# Mutating a minibinder against Protein ApaG

The target is Protein ApaG, or one domain of it: MYISITRDIQVTALPDFLPDRSDPDQDRYFWSYTIEIANLGRVRVQLLSRHWIVIDANGRREEVRGPGVVGEQPVLEPGETFRYASGCPLATPSGMMQGSYRMITDAGETFDVEVPAFSLDSPLSRPTLN

The starting design is a 79-residue minibinder: MELNFSLKFKNVEVTEEQTKEVIKAILKNLETELMLMYEASGGDDEKLKKAIKLDVRYHFKEDFGIDVTDDDFEVILHQ

Backbone model:
């Protein structure tokens, strides 16, 4: 479990390797990840967009930018939590993800909330030598 | 699993090349997330179309500076 807090917005990431959606013989490895976004502050915010950086075991880097999450731009009142799950395919049995969410307040101020960097681990990866 | 869709525009001037670039960006970057959401909803076509529309508006604005509304186009899902 990975946690970060930015301006009283807590982001929790929980990745899970899915062998039933993976096919190592075809270099297909799949993770789900559950994200919780909690407004611990006193200001209503709305999630506008996301930015992801995905890095595989060979150092190959992909960036994703898009509006919202899972087709939604959730509004978080003080004390509210929004939870969603999504997935990440890789061609390697391990990797990592990191990113941010762009938020907006009722006053029109935007700011970025950090998504904690998290590892995509599987039992199929071989130990890295020292 | 593959996401297969097309866009049919009305009442807004967009080019075929611009449309192909937006579809490519959605498929490259968002296909996995959209298909997982679709499966979790039990195959709710309207929820999937709504999510695709959000991404279409975003990419036309970000990539081409074009303001597109939901009424300007249709998302056509294919199997």
């Amino acid at each position: 479990m990975y946690i970060s807090i930015t301006r009283d917005i807590q982001v929790t990431a929980l990745p899970d390797f899915l062998p039933d959606r993976s096919d190592p013989d075809q270099d297909r490895y799949f993770w789900s990840y559950t994200i919780e976004i909690a407004n611990l502050g006193r200001v209503r915010v709305q999630l506008l967009s996301r930015h992801w950086i995905v890095i595989d075991a060979n150092g190959r880097r992909e960036e994703v930018r898009g509006p919202g999450v899972v087709g939604e731009q959730p509004v978080l009142e003080p004390g509210e939590t929004f939870r969603y799950a999504s997935g990440c395919p890789l061609a390697t049995p391990s990797g990592m993800m990191q990113g941010s969410y762009r938020m907006i307040t009722d006053a029109g101020e935007t700011f970025d909330v950090e998504v904690p960097a998290f590892s995509l681990d599987s039992p199929l990866s071989r130990p890295t030598l020292n | 699993m593959e996401l297969n869709f097309s866009l049919k525009f009305k009442n807004v001037e967009v080019t075929e090349e611009q449309t192909k670039e937006v579809i490519k960006a959605i498929l490259k970057n968002l296909e996995t997330e959209l298909m997982l959401m679709y499966e979790a909803s039990g195959g709710d076509d309207e929820k999937l179309k709504k999510a695709i529309k959000l991404d279409v508006r975003y990419h036309f604005k970000e990539d081409f500076g074009i303001d597109v509304t939901d009424d300007d186009f249709e998302v056509i899902l294919h199997q």

The site on the target includes strand residues Phe30, Arg50, Val64 to Pro67 and Ser86 to Pro89, with Arg21 and Val69 to Gln73 in loops. The binder meets it mainly through its second and third helices.

All structures here, and every gain, loss or tie in binding, come from computation rather than measurement. Each mutant is made from the current lead, the best design so far, and compared with it.

## The turn between the first two helices

Should a mutant with Asn29His and Leu30Asn bind worse than the starting design?

Result: No, it is predicted to bind far better. Binder Asn29 only packed against target Val64. His29 keeps that contact, adds packing with target Arg65, and makes backbone hydrogen bonds involving target Arg50 and Arg65. Binder Leu30 hardly reached Arg50, whereas Asn30 hydrogen-bonds to it, and binder Glu33 gains a hydrogen bond to target Ser86. Polar partners plausibly suit this arginine-flanked patch, though neither mutation can be credited alone. Both are carried forward in the new lead.

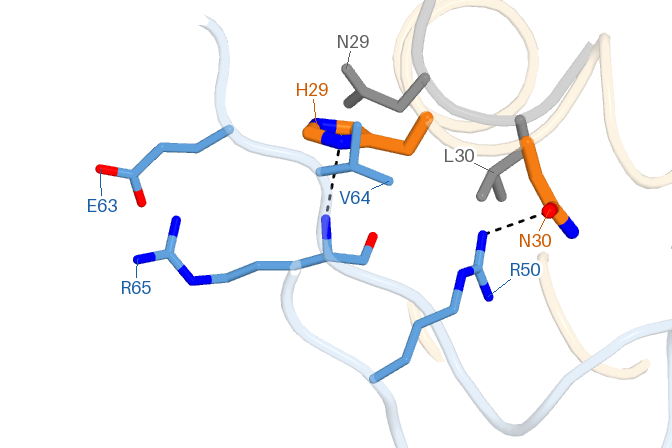
Asn29His and Leu30Asn beside target Arg50, Glu63, Val64 and Arg65, with old side chains in gray, new ones in orange and target residues in blue. Throughout, dashed lines are the polar contacts of just the one model drawn; the discussion ignores those that don't recur across predictions.

Does combining His29Asn with Asp55Asn help or hurt?

Result: Neither, as predicted binding stays about the same. Binder Asn29 keeps all the contacts of His29, and Asn55 rests on target Pro67 as Asp55 did, although binder Leu54 loses touch with target Gly71. The hydrogen bonds at position 29 therefore seem not to require histidine. The lead is unchanged.

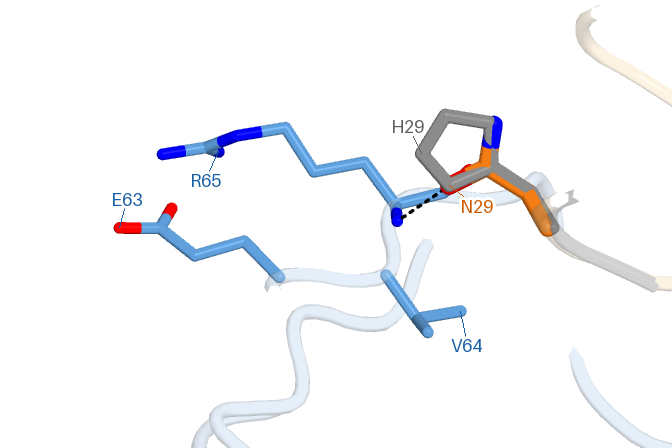
His29Asn beside target Glu63, Val64 and Arg65.

## The third helix at target Gly66 and Pro67

Would I regret ordering Tyr58Leu?

Result: Probably, since predicted binding is far worse. Binder Tyr58 lies against target Gly66 and Pro67, and with leucine the complex can no longer be modelled reliably. Glycine and proline offer a surface that suits a flat ring, so hydrophobicity alone may not be enough.

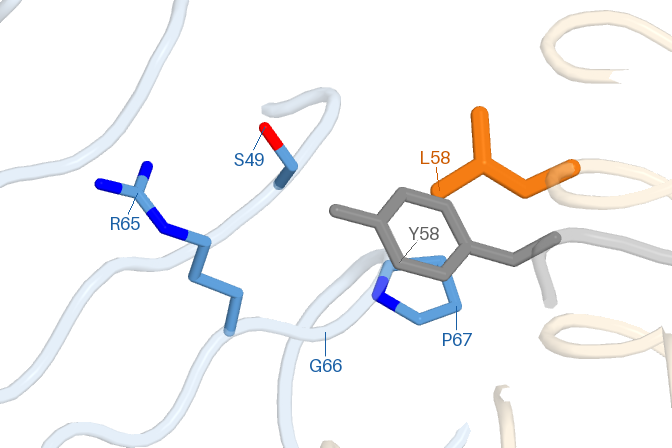
Tyr58Leu beside target Ser49, Arg65, Gly66 and Pro67.

Should Ala51Ile together with Tyr58Arg bind worse than the current lead?

Result: Yes, far worse by prediction. Binder Ala51 only grazed target Gly71, while Tyr58 covered Gly66 and Pro67. The mutant has no dependable placement from which to read new contacts. Losing the ring could be explanation enough, but the bulkier isoleucine may contribute.

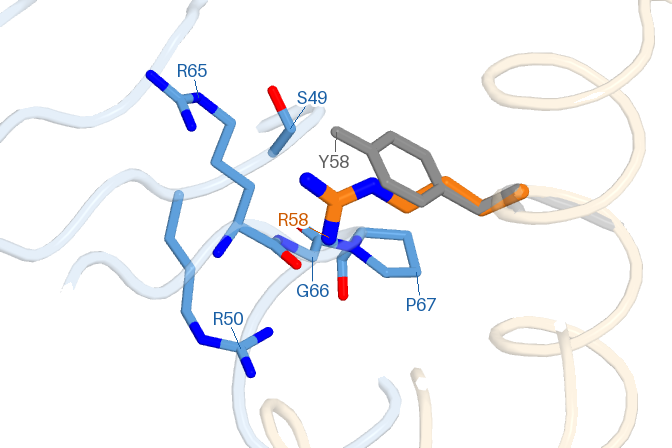
Tyr58Arg, laid onto the earlier design's pose, beside target Ser49, Arg50, Arg65, Gly66 and Pro67.

## Along the second helix

Does Tyr38Arg help or hurt?

Result: It helps, with better predicted binding. Neither tyrosine nor arginine at this binder position makes a steady contact with the target, so the contacts do not explain the gain. Arg38 joins His29 and Asn30 in the new lead.

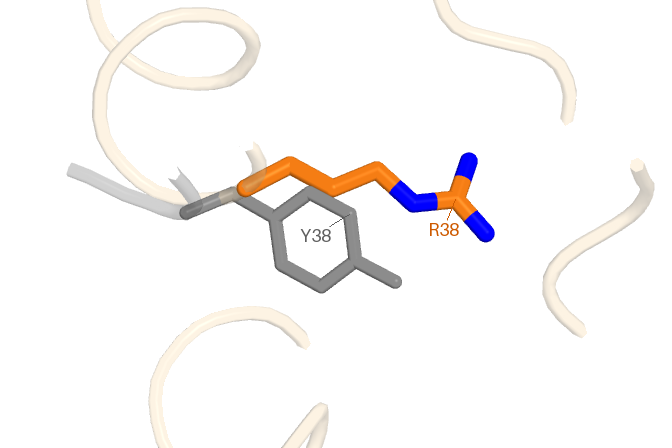
Tyr38Arg, with no target residue close enough to be drawn.

Is Leu36Lys an order I would regret?

Result: Probably, because it is expected to bind far worse. Binder Leu36 packs against target Phe30 and Ser86, while the lysine mutant settles into no trustworthy arrangement. A charged group is likely a poor substitute for leucine against the phenylalanine ring.

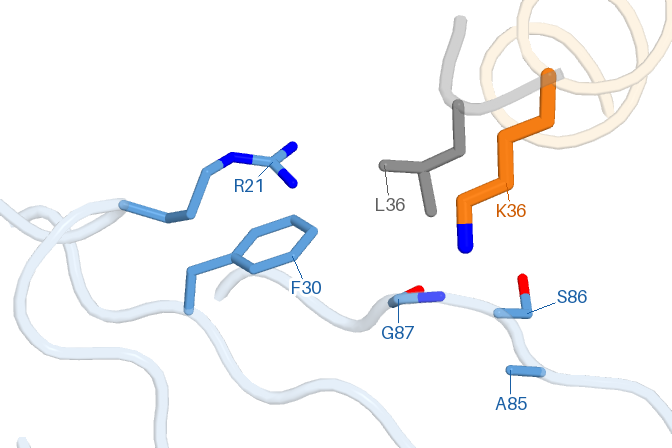
Leu36Lys beside target Arg21, Phe30, Ala85, Ser86 and Gly87.

Should Thr32Leu bind worse than the current lead?

Result: Yes, the computed binding is far worse. Binder Thr32 fits against target Phe30, Gly87 and Pro89. Leucine keeps the first two contacts but loses Pro89. This spot seems to suit a compact side chain, and extra hydrophobic bulk may spoil the fit.

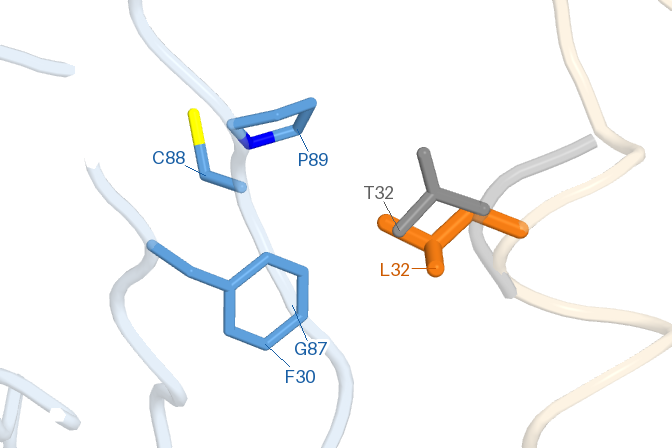
Thr32Leu beside target Phe30, Gly87, Cys88 and Pro89.

Do Asn30Ser and Glu33Gln together help or hurt?

Result: They hurt predicted binding. Binder Ser30 still hydrogen-bonds to target Arg50. Gln33 keeps the packing and backbone hydrogen bond that Glu33 made with target Val70 and adds contacts with Arg50 and Val69, but loses the hydrogen bond to Ser86. Binder Met37 also comes off Val70. Removing a negative charge near Arg50 may be costly, though the two mutations cannot be separated.

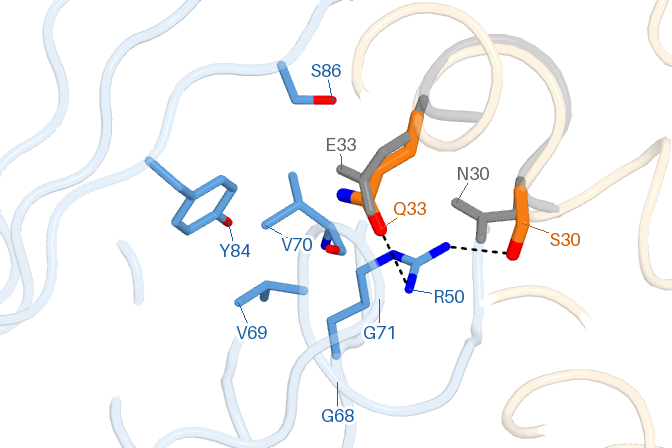
Glu33Gln and Asn30Ser beside target Arg50, Gly68 to Gly71, Tyr84 and Ser86.

## Around target Pro67 and the neighbouring loop

Would I be sorry to have ordered Tyr58Asn?

Result: Probably, as the prediction is for far weaker binding. The packing of binder Tyr58 on target Gly66 and Pro67 gives way to a complex that cannot be placed with confidence. Small, polar asparagine fares like leucine, which again suggests that the broad ring matters.

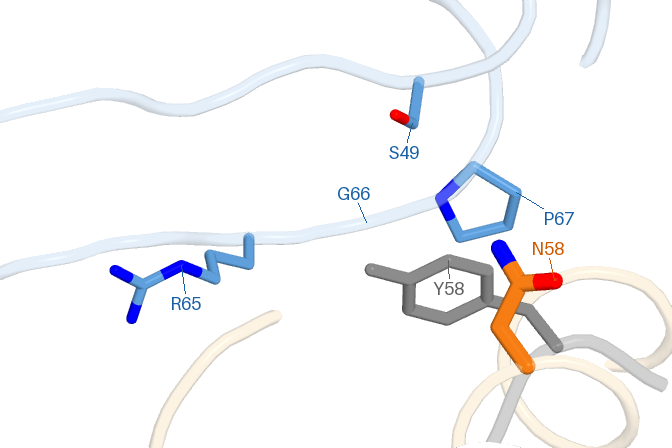
Tyr58Asn beside target Ser49, Arg65, Gly66 and Pro67.

Is Leu54Thr expected to bind worse than the current lead?

Result: Yes, far worse. Binder Leu54 spans target Pro67, Gly71 and Gln73, whereas threonine touches only Pro67. The shorter, more polar side chain apparently cannot reach across to the loop.

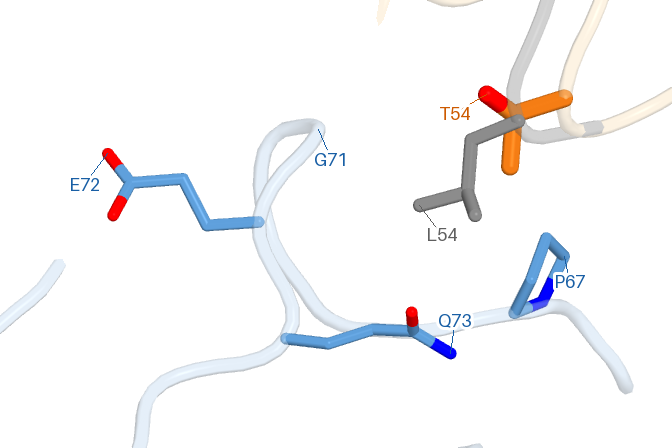
Leu54Thr beside target Pro67, Gly71, Glu72 and Gln73.

Does pairing Glu33Lys with Tyr58Asp help or hurt?

Result: It hurts, and the predicted loss is large. Binder Glu33 hydrogen-bonded to target Ser86 and the Val70 backbone, and Tyr58 covered Gly66 and Pro67. No reliable binding mode emerges for the mutant. Lysine may be repelled by target Arg50, but losing Tyr58 is already very costly on its own, so the share due to Lys33 is unknown.

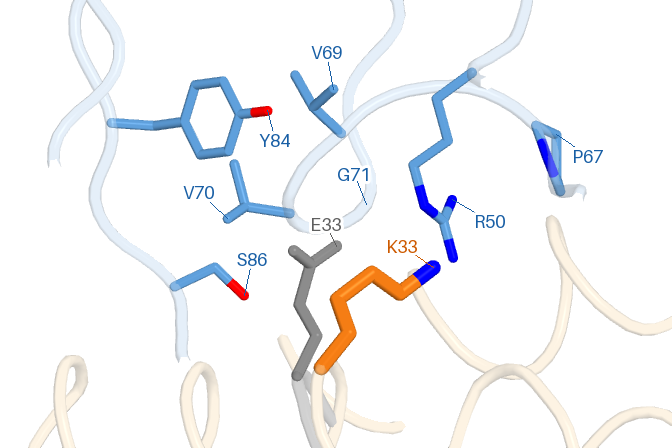
Glu33Lys, laid onto the earlier design's pose, beside target Arg50, Pro67, Val69 to Gly71, Tyr84 and Ser86.

Would I regret ordering Met37Ile with His59Phe?

Result: Not really, since predicted binding is about the same. Binder Ile37 packs on target Val70 as Met37 did, and Phe59 leans on target Arg65, which His59 scarcely met. Salt bridges also appear from binder Glu33 to target Arg50 and from binder Asp63 to target Arg65. The added contacts bring no clear gain, and neither mutation is kept.

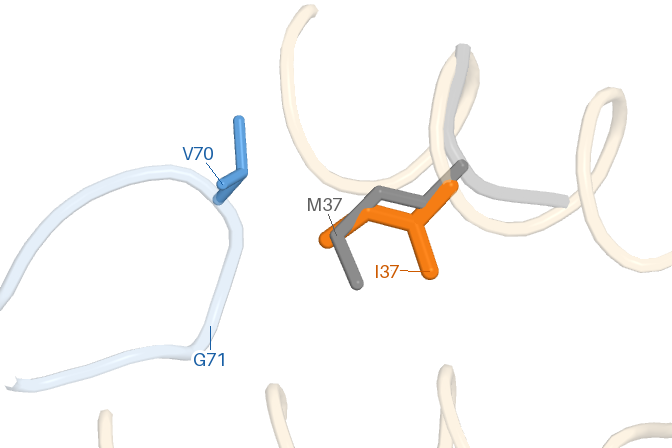
Met37Ile beside target Val70 and Gly71.

Should Asp55Asn on its own bind worse than the current lead?

Result: Yes, it is predicted to be worse. Both side chains rest on target Pro67, so the contacts do not account for the loss, though the missing charge might. The same mutation made little difference alongside His29Asn, on a lead without Arg38, so its cost may depend on context.

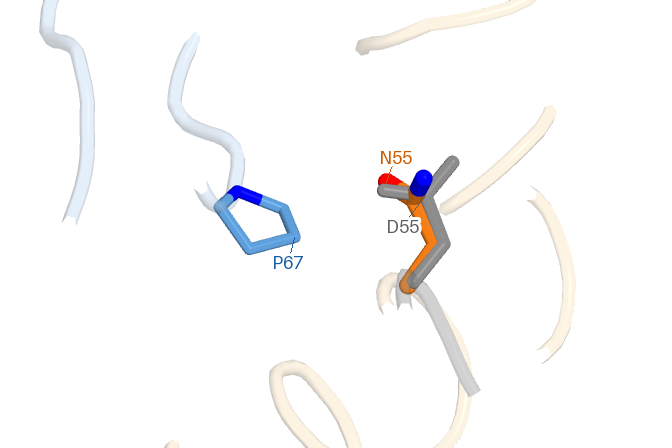
Asp55Asn beside target Pro67.

## The patch near target Arg21 and Phe30

Does Glu39Ala help or hurt?

Result: It hurts the computed binding. Binder Glu39 forms a salt bridge with target Arg21, while alanine makes no lasting contact. Losing that charge pair is the likely cause.

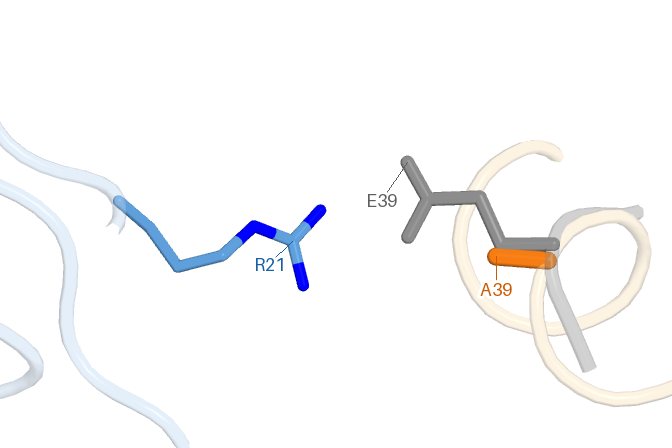
Glu39Ala beside target Arg21.

Is Leu36Gln something I would regret ordering?

Result: Probably, for it is modelled to bind far worse. Binder Gln36 still touches target Ser86 and gains a hydrogen bond to the backbone of target Gly87, but loses leucine's packing on Phe30. Together with the lysine mutant, this suggests that the position needs a nonpolar side chain, and that a new hydrogen bond does not make up for losing it.

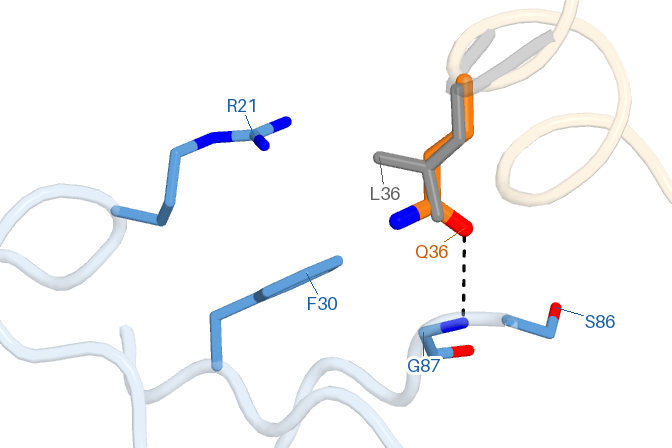
Leu36Gln beside target Arg21, Phe30, Ser86 and Gly87.

## The third helix at target Gly71 and Gln73

Should Leu54Ile bind worse than the current lead?

Result: Yes, far worse according to the prediction. Like threonine, isoleucine at binder position 54 keeps target Pro67 but loses Gly71 and Gln73, although binder Met37 now touches Gly71. Isoleucine matches leucine in size and is just as oily, so shape is the likely issue. Both replacements branch next to the backbone, whereas leucine branches farther out.

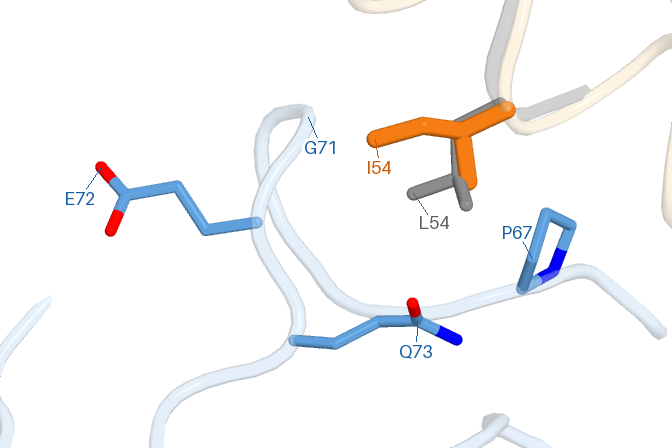
Leu54Ile beside target Pro67, Gly71, Glu72 and Gln73.

## What ApaG wants from a binder

The best design overall carries Asn29His, Leu30Asn and Tyr38Arg. It has a confidently modelled interface and is predicted to bind far better than the starting design.

Its sequence is: MELNFSLKFKNVEVTEEQTKEVIKAILKHNETELMLMREASGGDDEKLKKAIKLDVRYHFKEDFGIDVTDDDFEVILHQ

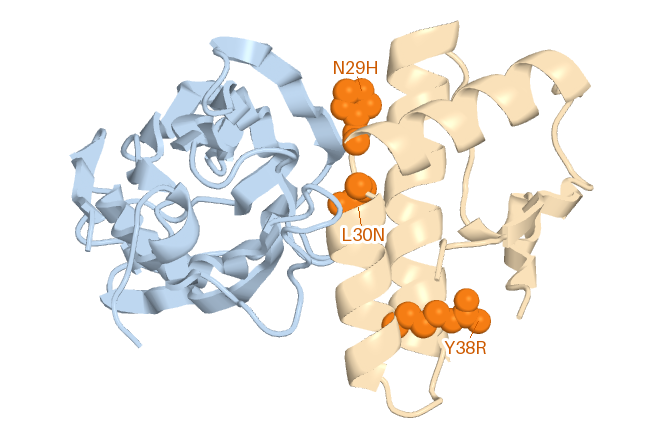
The whole final complex, with the target in pale blue, the binder in pale orange and the side chains that differ from the start as orange spheres.

The predictions favor close-fitting side chains at four binder positions. Compact Thr32 and nonpolar Leu36 cover the target's Phe30 patch, Leu54 reaches from target Pro67 to Gly71 and Gln73, and the ring of Tyr58 lies on target Gly66 and Pro67.

Around these, they favor polar partners for the target's arginines: binder His29 and Asn30 as a pair near Arg50 and Arg65, though Asn29 can make the same contacts, and Glu39 opposite Arg21. They also favor Arg38 and Asp55, for reasons the contacts leave open, and more tentatively Glu33, which was never mutated alone.

The changes they disfavor most are extra bulk at binder position 32, polar or charged side chains at 36, branching next to the backbone at 54, and loss of the aromatic ring at 58.